# Reshaping a nanobody against an SprT-like domain

A histidine opens the HExxH motif, the metal-binding signature of SprT-like domains, and here it lay within the site a nanobody was designed to cover. The target was an SprT-like domain-containing protein from Lachnospiraceae. Every structure and outcome below was computed, and no binding measurement backs them.

Target: MKVNVLGMKYKIIIATEEEKPKLKQCDGYMDHSTKEIIVGKFEPDPTSIEDLEVYTKKVMRHEIIHAFLYESGLWNCSGNIKRWGQSEEVTDWIAIQFPKMMQAFQEAGCL

Starting nanobody: QVQLQESGGGLVQPGGSLRLSCAASGTTFGEKLMGWYRQAPGKERELVASIYRWGDTKYAESVEGRFTISRDNVKNTLYLQMNSLKPEDTAMYYCRDFRRPSWGQGTQVTVSS

Residues are numbered sequentially along each chain, without an antibody numbering scheme. The binder's CDR1 initially lay along target residues Lys24 to Asp27, CDR2 met the helix carrying that histidine, His62, and CDR3 reached Glu17, Phe42 and Asp45. Each candidate made one change to the best design so far and was compared with it.

## Glu31→Phe

With Glu31→Phe in CDR1, predicted recognition of the target deteriorated. Phenylalanine kept the packing on target Cys26 and the backbone hydrogen bond to Asp27, and also touched Glu88. Binder Arg53, however, lost contact with target Tyr55, so the ring may have disturbed neighboring contacts.

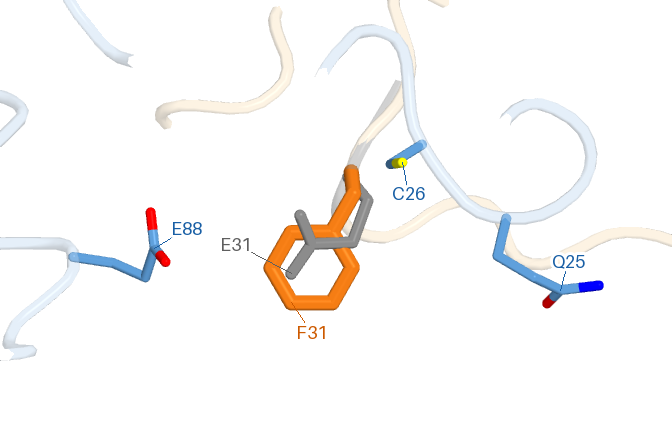
Glu31→Phe, with the old side chain gray, the new one orange, and target Gln25, Cys26 and Glu88 blue. Here and below, any dashes link polar atoms that lie close in one sampled model; the discussion ignores those that don't recur across predictions.

## Trp54→Asp

For Trp54→Asp in CDR2, predicted binding moved upward, and the change was carried forward. Tryptophan had packed on target Tyr55, Lys58, Val59, His62 and Asp92 and hydrogen-bonded to His62. Aspartate instead formed a salt bridge with target Lys58 and packed on Asp92 and Ile96, while binder Thr28 gained a hydrogen bond to target Gln25. A well-placed charge apparently outweighed broad aromatic contact.

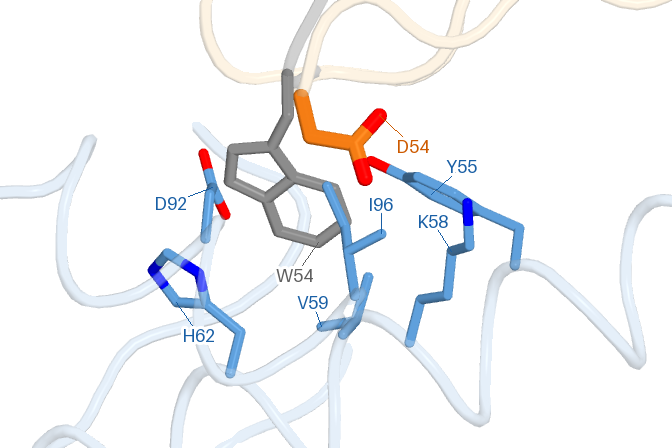
Trp54→Asp beside target Tyr55, Lys58, His62, Asp92 and Ile96.

## Thr27→Trp

Taking on Thr27→Trp in CDR1 was predicted to impair the binder's engagement. Threonine had hydrogen-bonded to the backbone of target Lys24, whereas tryptophan only grazed Lys24 and Gln25. Neighboring Thr28 also lost its bond to target Gln25. This edge seemed to suit a small polar group.

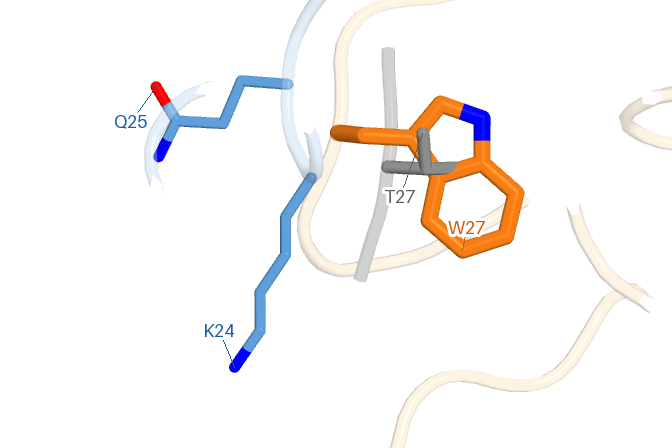
Thr27→Trp beside target Lys24 and Gln25.

## Asp54→Met

The modeled complex suggested that Asp54→Met loosened binding. Methionine packed on target Glu89 and Asp92 but could not replace the salt bridge to Lys58, and binder Thr28, Tyr52 and Arg53 lost contacts too. A nonpolar chain was probably a poor partner for these charged surroundings.

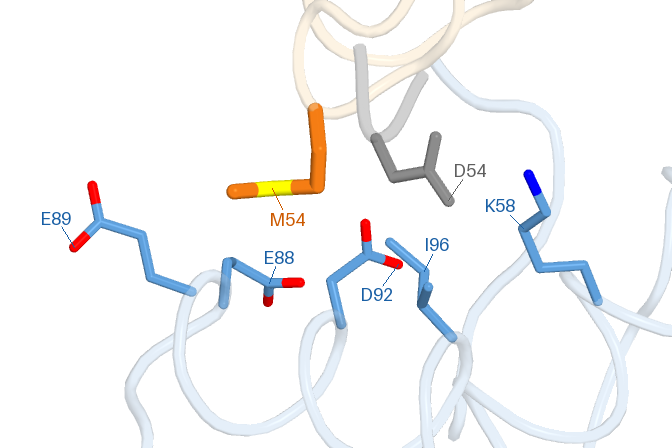
Asp54→Met among target Lys58, Glu89, Asp92 and Ile96.

## Asp54→Gly

With Asp54→Gly in place, the binder fell far below the best design so far in predicted binding. Glycine gave up both the salt bridge and the packing, hardly reaching target Asp92. Binder Glu31 also came close to the like-charged target Glu88. Shedding tryptophan's bulk was therefore unlikely to be the whole reason aspartate had helped.

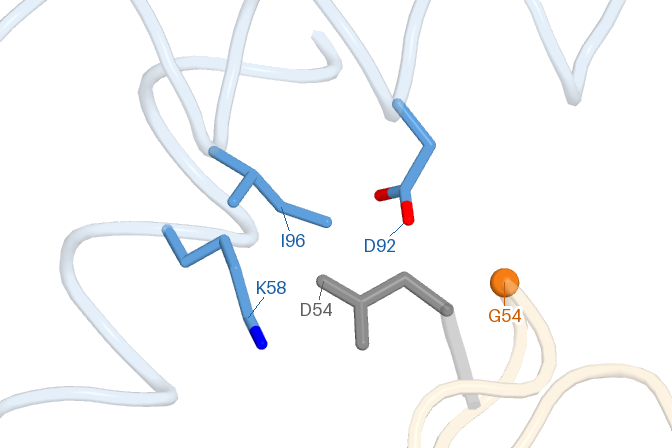
Asp54→Gly near target Lys58, Asp92 and Ile96.

## Arg100→Leu

The Arg100→Leu candidate, changed in CDR3, was predicted to bind far worse. Arginine had formed a salt bridge with target Glu17, while leucine found no lasting contact. That charge pair appeared to be an important anchor.

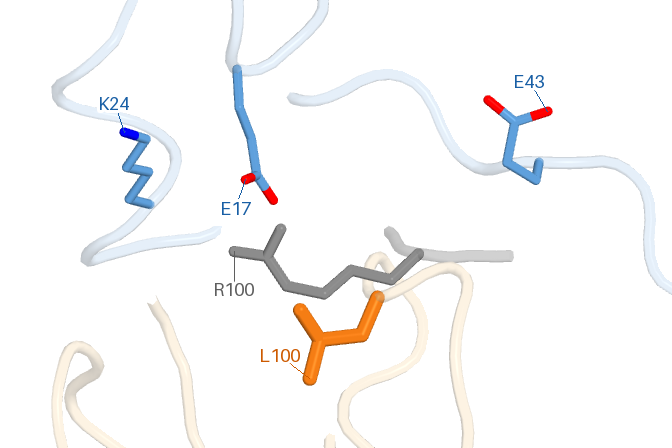
Arg100→Leu near target Glu17, Lys24 and Glu43.

## Arg99→Gln

Predicted recognition improved with Arg99→Gln in CDR3, which was carried forward. Glutamine kept arginine's hydrogen bonds to the backbone of target Leu23 and Cys26 and its packing on Phe42. The salt bridge to Asp27 became a hydrogen bond, and the contacts with Gly40 and Lys41 disappeared.

Elsewhere, binder Lys32 gained a bond to the target's Leu23 backbone, and binder Lys58 paired with target Asp51, although binder Asp56 lost its salt bridge. The pocket seemed to need hydrogen bonding more than positive charge.

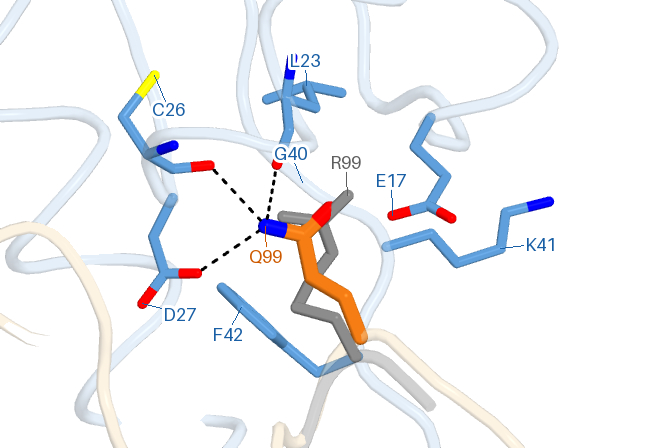
Arg99→Gln among target Leu23, Cys26, Asp27 and Phe42.

## Glu31→Lys

For Glu31→Lys, predicted binding showed no clear movement, and glutamate stayed. Lysine preserved the packing on target Cys26 and the backbone bond to Asp27. Because main-chain hydrogen bonds do not require a particular charge, this could explain why reversing it mattered so little.

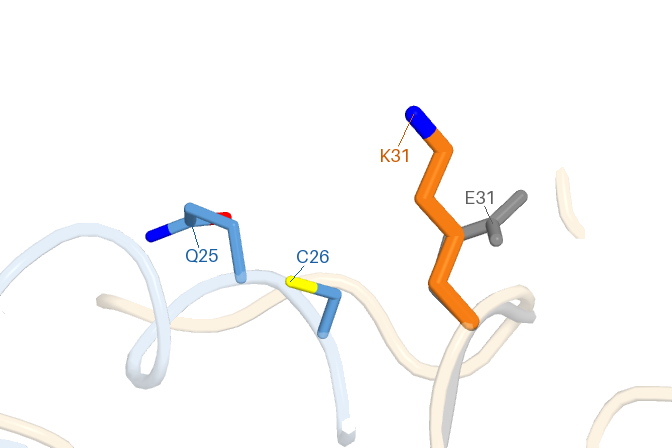
Glu31→Lys beside target Gln25 and Cys26.

## Arg96→Lys

Arg96→Lys in CDR3 was expected to impair engagement. Arginine had hydrogen-bonded to the backbone of target Glu43 and formed a salt bridge with Asp45. Lysine held neither, and binder Leu47 lost its hold on target Thr47. Charge alone seemed insufficient without arginine's reach and branched hydrogen-bonding tip.

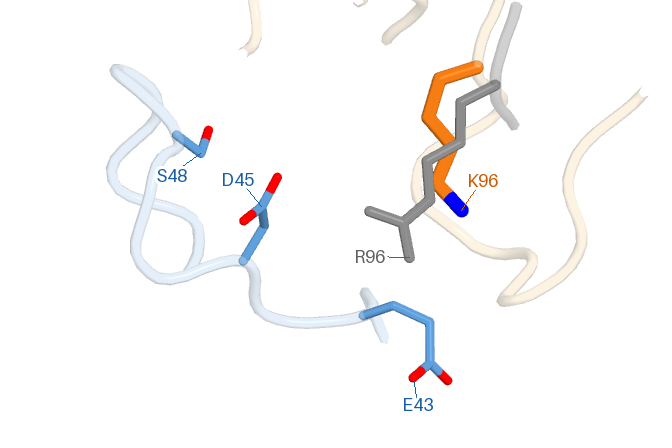
Arg96→Lys near target Glu43, Asp45 and Ser48.

## Gln99→Val

Modeling suggested that Gln99→Val loosened binding greatly. No reliable arrangement of the complex emerged, so valine's contacts could not be read. Its side chain cannot make glutamine's hydrogen bonds to target Leu23, Cys26 and Asp27, a plausible cause.

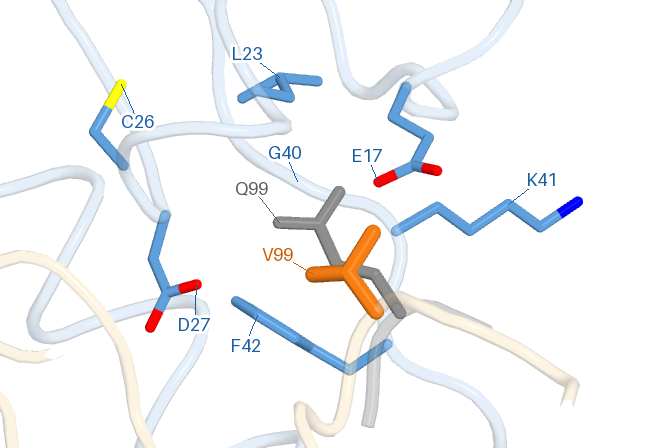
Gln99→Val with target Leu23, Cys26, Asp27 and Phe42.

## Arg96→Tyr

Carrying Arg96→Tyr, the binder was predicted to underperform the best design so far. Tyrosine merely brushed target Glu43, the Asp45 salt bridge vanished, and binder Leu47 again let go of target Thr47. As with lysine, this suggested that arginine helped hold the whole target loop against the binder.

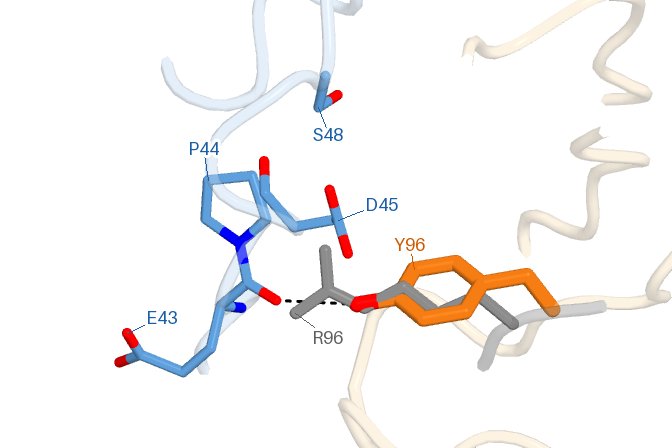
Arg96→Tyr near target Glu43, Pro44, Asp45 and Ser48.

## Gln99→Ile

The Gln99→Ile candidate bound far worse in the prediction. Isoleucine packed on target Asp27 and Phe42 but made none of glutamine's hydrogen bonds, and binder Arg53 lost its bond to the target's Gly28 backbone. A nonpolar group probably left the pocket's polar atoms without partners.

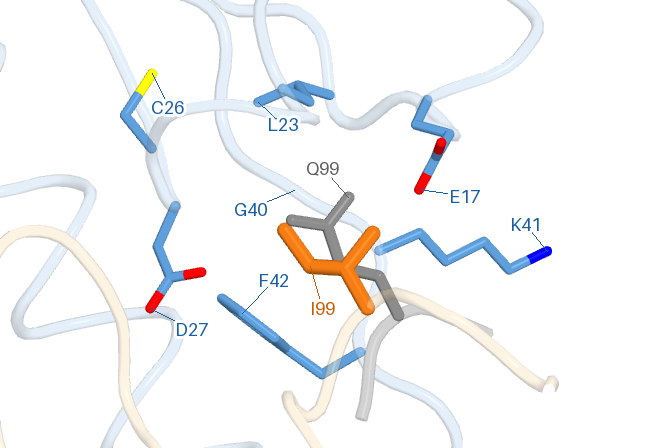
Gln99→Ile among target Leu23, Cys26, Asp27 and Phe42.

## Gln99→Ser

Predicted recognition deteriorated with Gln99→Ser, though less than with valine or isoleucine. Serine retained only the contact with target Phe42. Although polar, it was presumably too short to reach Leu23, Cys26 and Asp27.

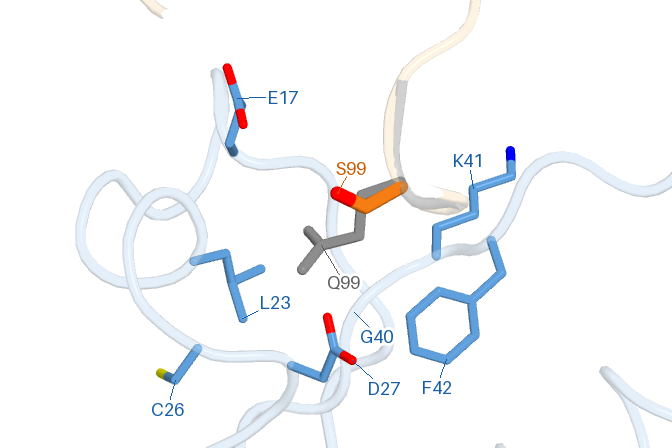
Gln99→Ser among target Leu23, Cys26, Asp27 and Phe42.

## Glu31→Asn

Glu31→Asn sent predicted binding neither clearly up nor down, and was not kept. Asparagine retained the contacts with target Cys26 and Asp27 and added a hydrogen bond to the Gln25 backbone. Binder Arg53 meanwhile lost its bond to target Gly28, perhaps canceling the gain.

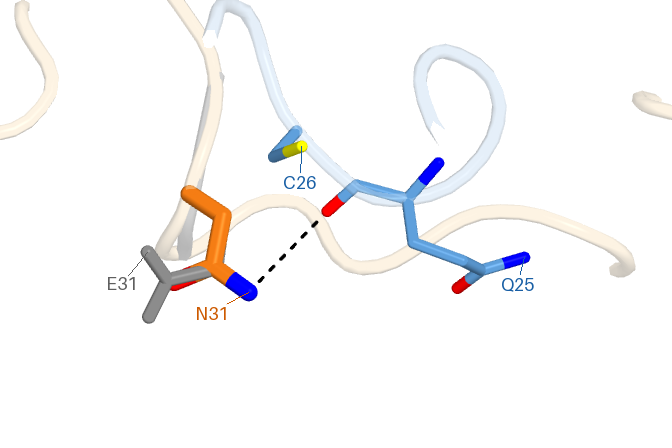
Glu31→Asn beside target Gln25 and Cys26.

## Arg53→Tyr

With Arg53→Tyr in CDR2, modeled engagement was impaired. Arginine had packed on target Val59, hydrogen-bonded to the Gly28 backbone and formed a salt bridge with Glu63. Tyrosine packed on Tyr55, Val59 and His62 and hydrogen-bonded to His62. The wider packing apparently did not repay the lost backbone bond and charge pair.

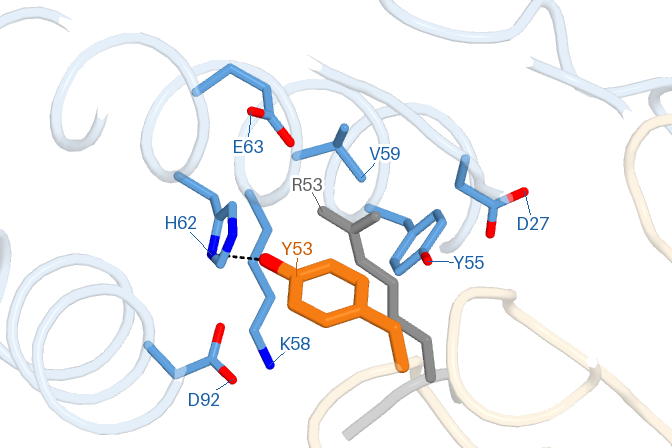
Arg53→Tyr among target Tyr55, Val59, His62 and Glu63.

## Arg100→Met

The computed complex indicated that Arg100→Met loosened binding. Methionine only skimmed target Glu17 and Glu43, and the salt bridge between binder Lys32 and target Asp27 disappeared as well. Like leucine, it lacked the charge to pair with Glu17, which probably explained both declines.

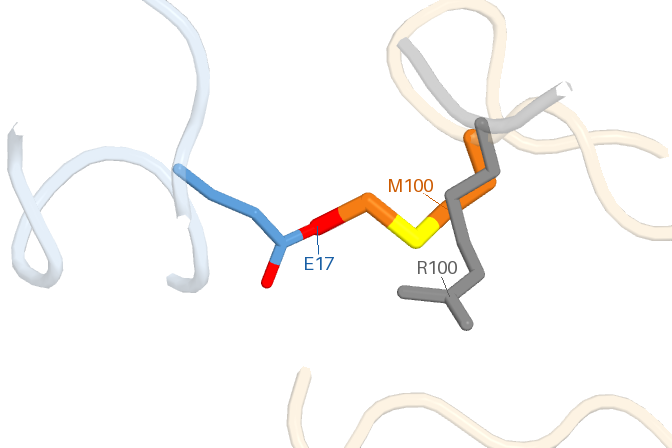
Arg100→Met beside target Glu17.

## Phe98→Tyr

With Phe98→Tyr in CDR3, the binder trailed the best design so far in predicted binding. Tyrosine kept the backbone bond to target Glu43 and the packing on Leu52, and added contacts with Phe42 and Glu50. Yet binder Leu47 lost target Thr47, so the extra hydroxyl may have nudged that loop away.

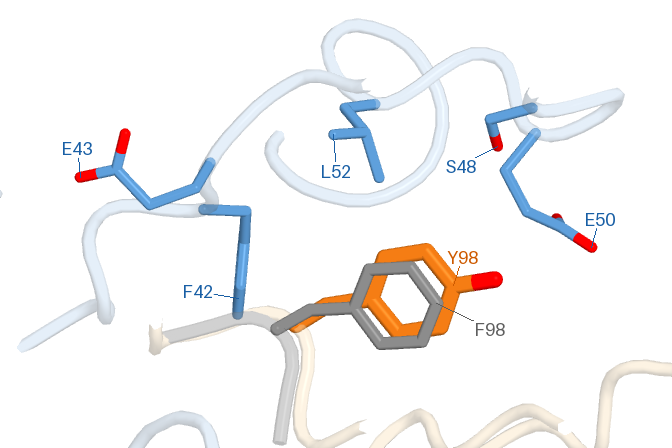
Phe98→Tyr among target Phe42, Glu43, Glu50 and Leu52.

## Phe29→Leu

The Phe29→Leu candidate, changed in CDR1, was predicted to bind better and was kept. Neither side chain made lasting contact with the target, so direct contacts did not explain the gain. The effect may have been indirect: binder Tyr52 gained a bond to the target's Asp51 backbone and packing on target Lys58, which also paired again with binder Asp56. The binder's own Lys58 lost its salt bridge to target Asp51.

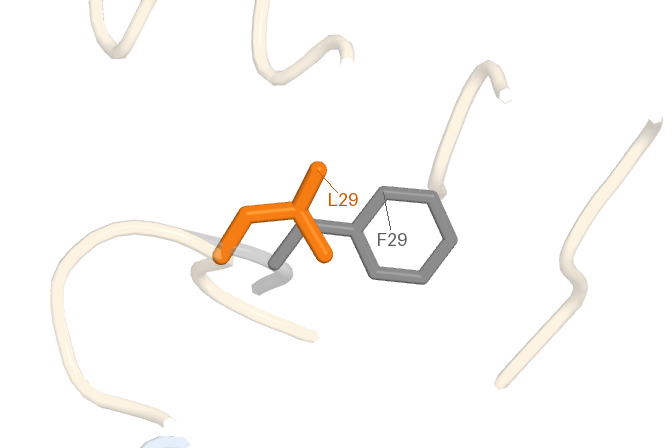
Phe29→Leu, with no target residue close enough to be drawn.

## The resulting design

The best design overall combined Trp54→Asp, Arg99→Gln and Phe29→Leu. It was predicted to bind far better than the starting nanobody, with moderate confidence in the modeled interface.

Final nanobody: QVQLQESGGGLVQPGGSLRLSCAASGTTLGEKLMGWYRQAPGKERELVASIYRDGDTKYAESVEGRFTISRDNVKNTLYLQMNSLKPEDTAMYYCRDFQRPSWGQGTQVTVSS

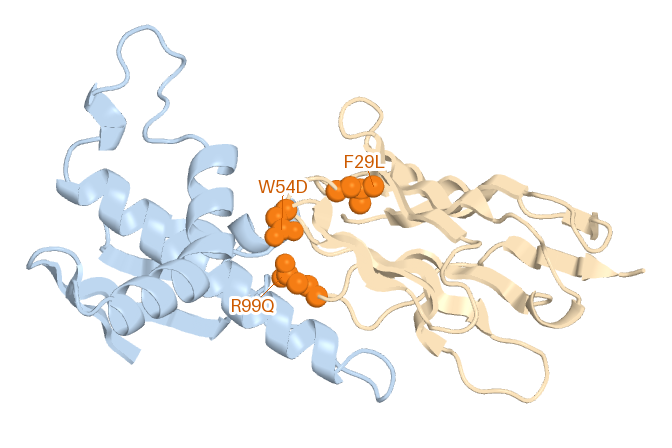
The whole final complex, with the target pale blue, the binder pale orange, and side chains that differ from the start as orange spheres.

## What this target wants from a binder

The predictions favored polar side chains matched to their partners in reach and charge. In CDR3, that meant arginine at 96 for target Glu43 and Asp45, glutamine at 99 for Leu23, Cys26 and Asp27, and arginine at 100 for Glu17. Phenylalanine at 98 supplied nonpolar packing on target Phe42 and Leu52. In CDR2, they favored arginine at 53 for target Glu63 and aspartate at 54 for target Lys58.

CDR1 held the target's Leu23 to Asp27 stretch largely through hydrogen bonds involving backbone atoms. Threonine was preferred at 27 and leucine at 29, while position 31 accepted glutamate, lysine or asparagine.

The predictions argued against aromatic replacements at 27, 31, 53 and 96, a hydroxyl on the ring at 98, and lysine as a stand-in at 96. The steepest predicted losses came from stripping position 54 to glycine or putting branched, nonpolar side chains at 99 or 100.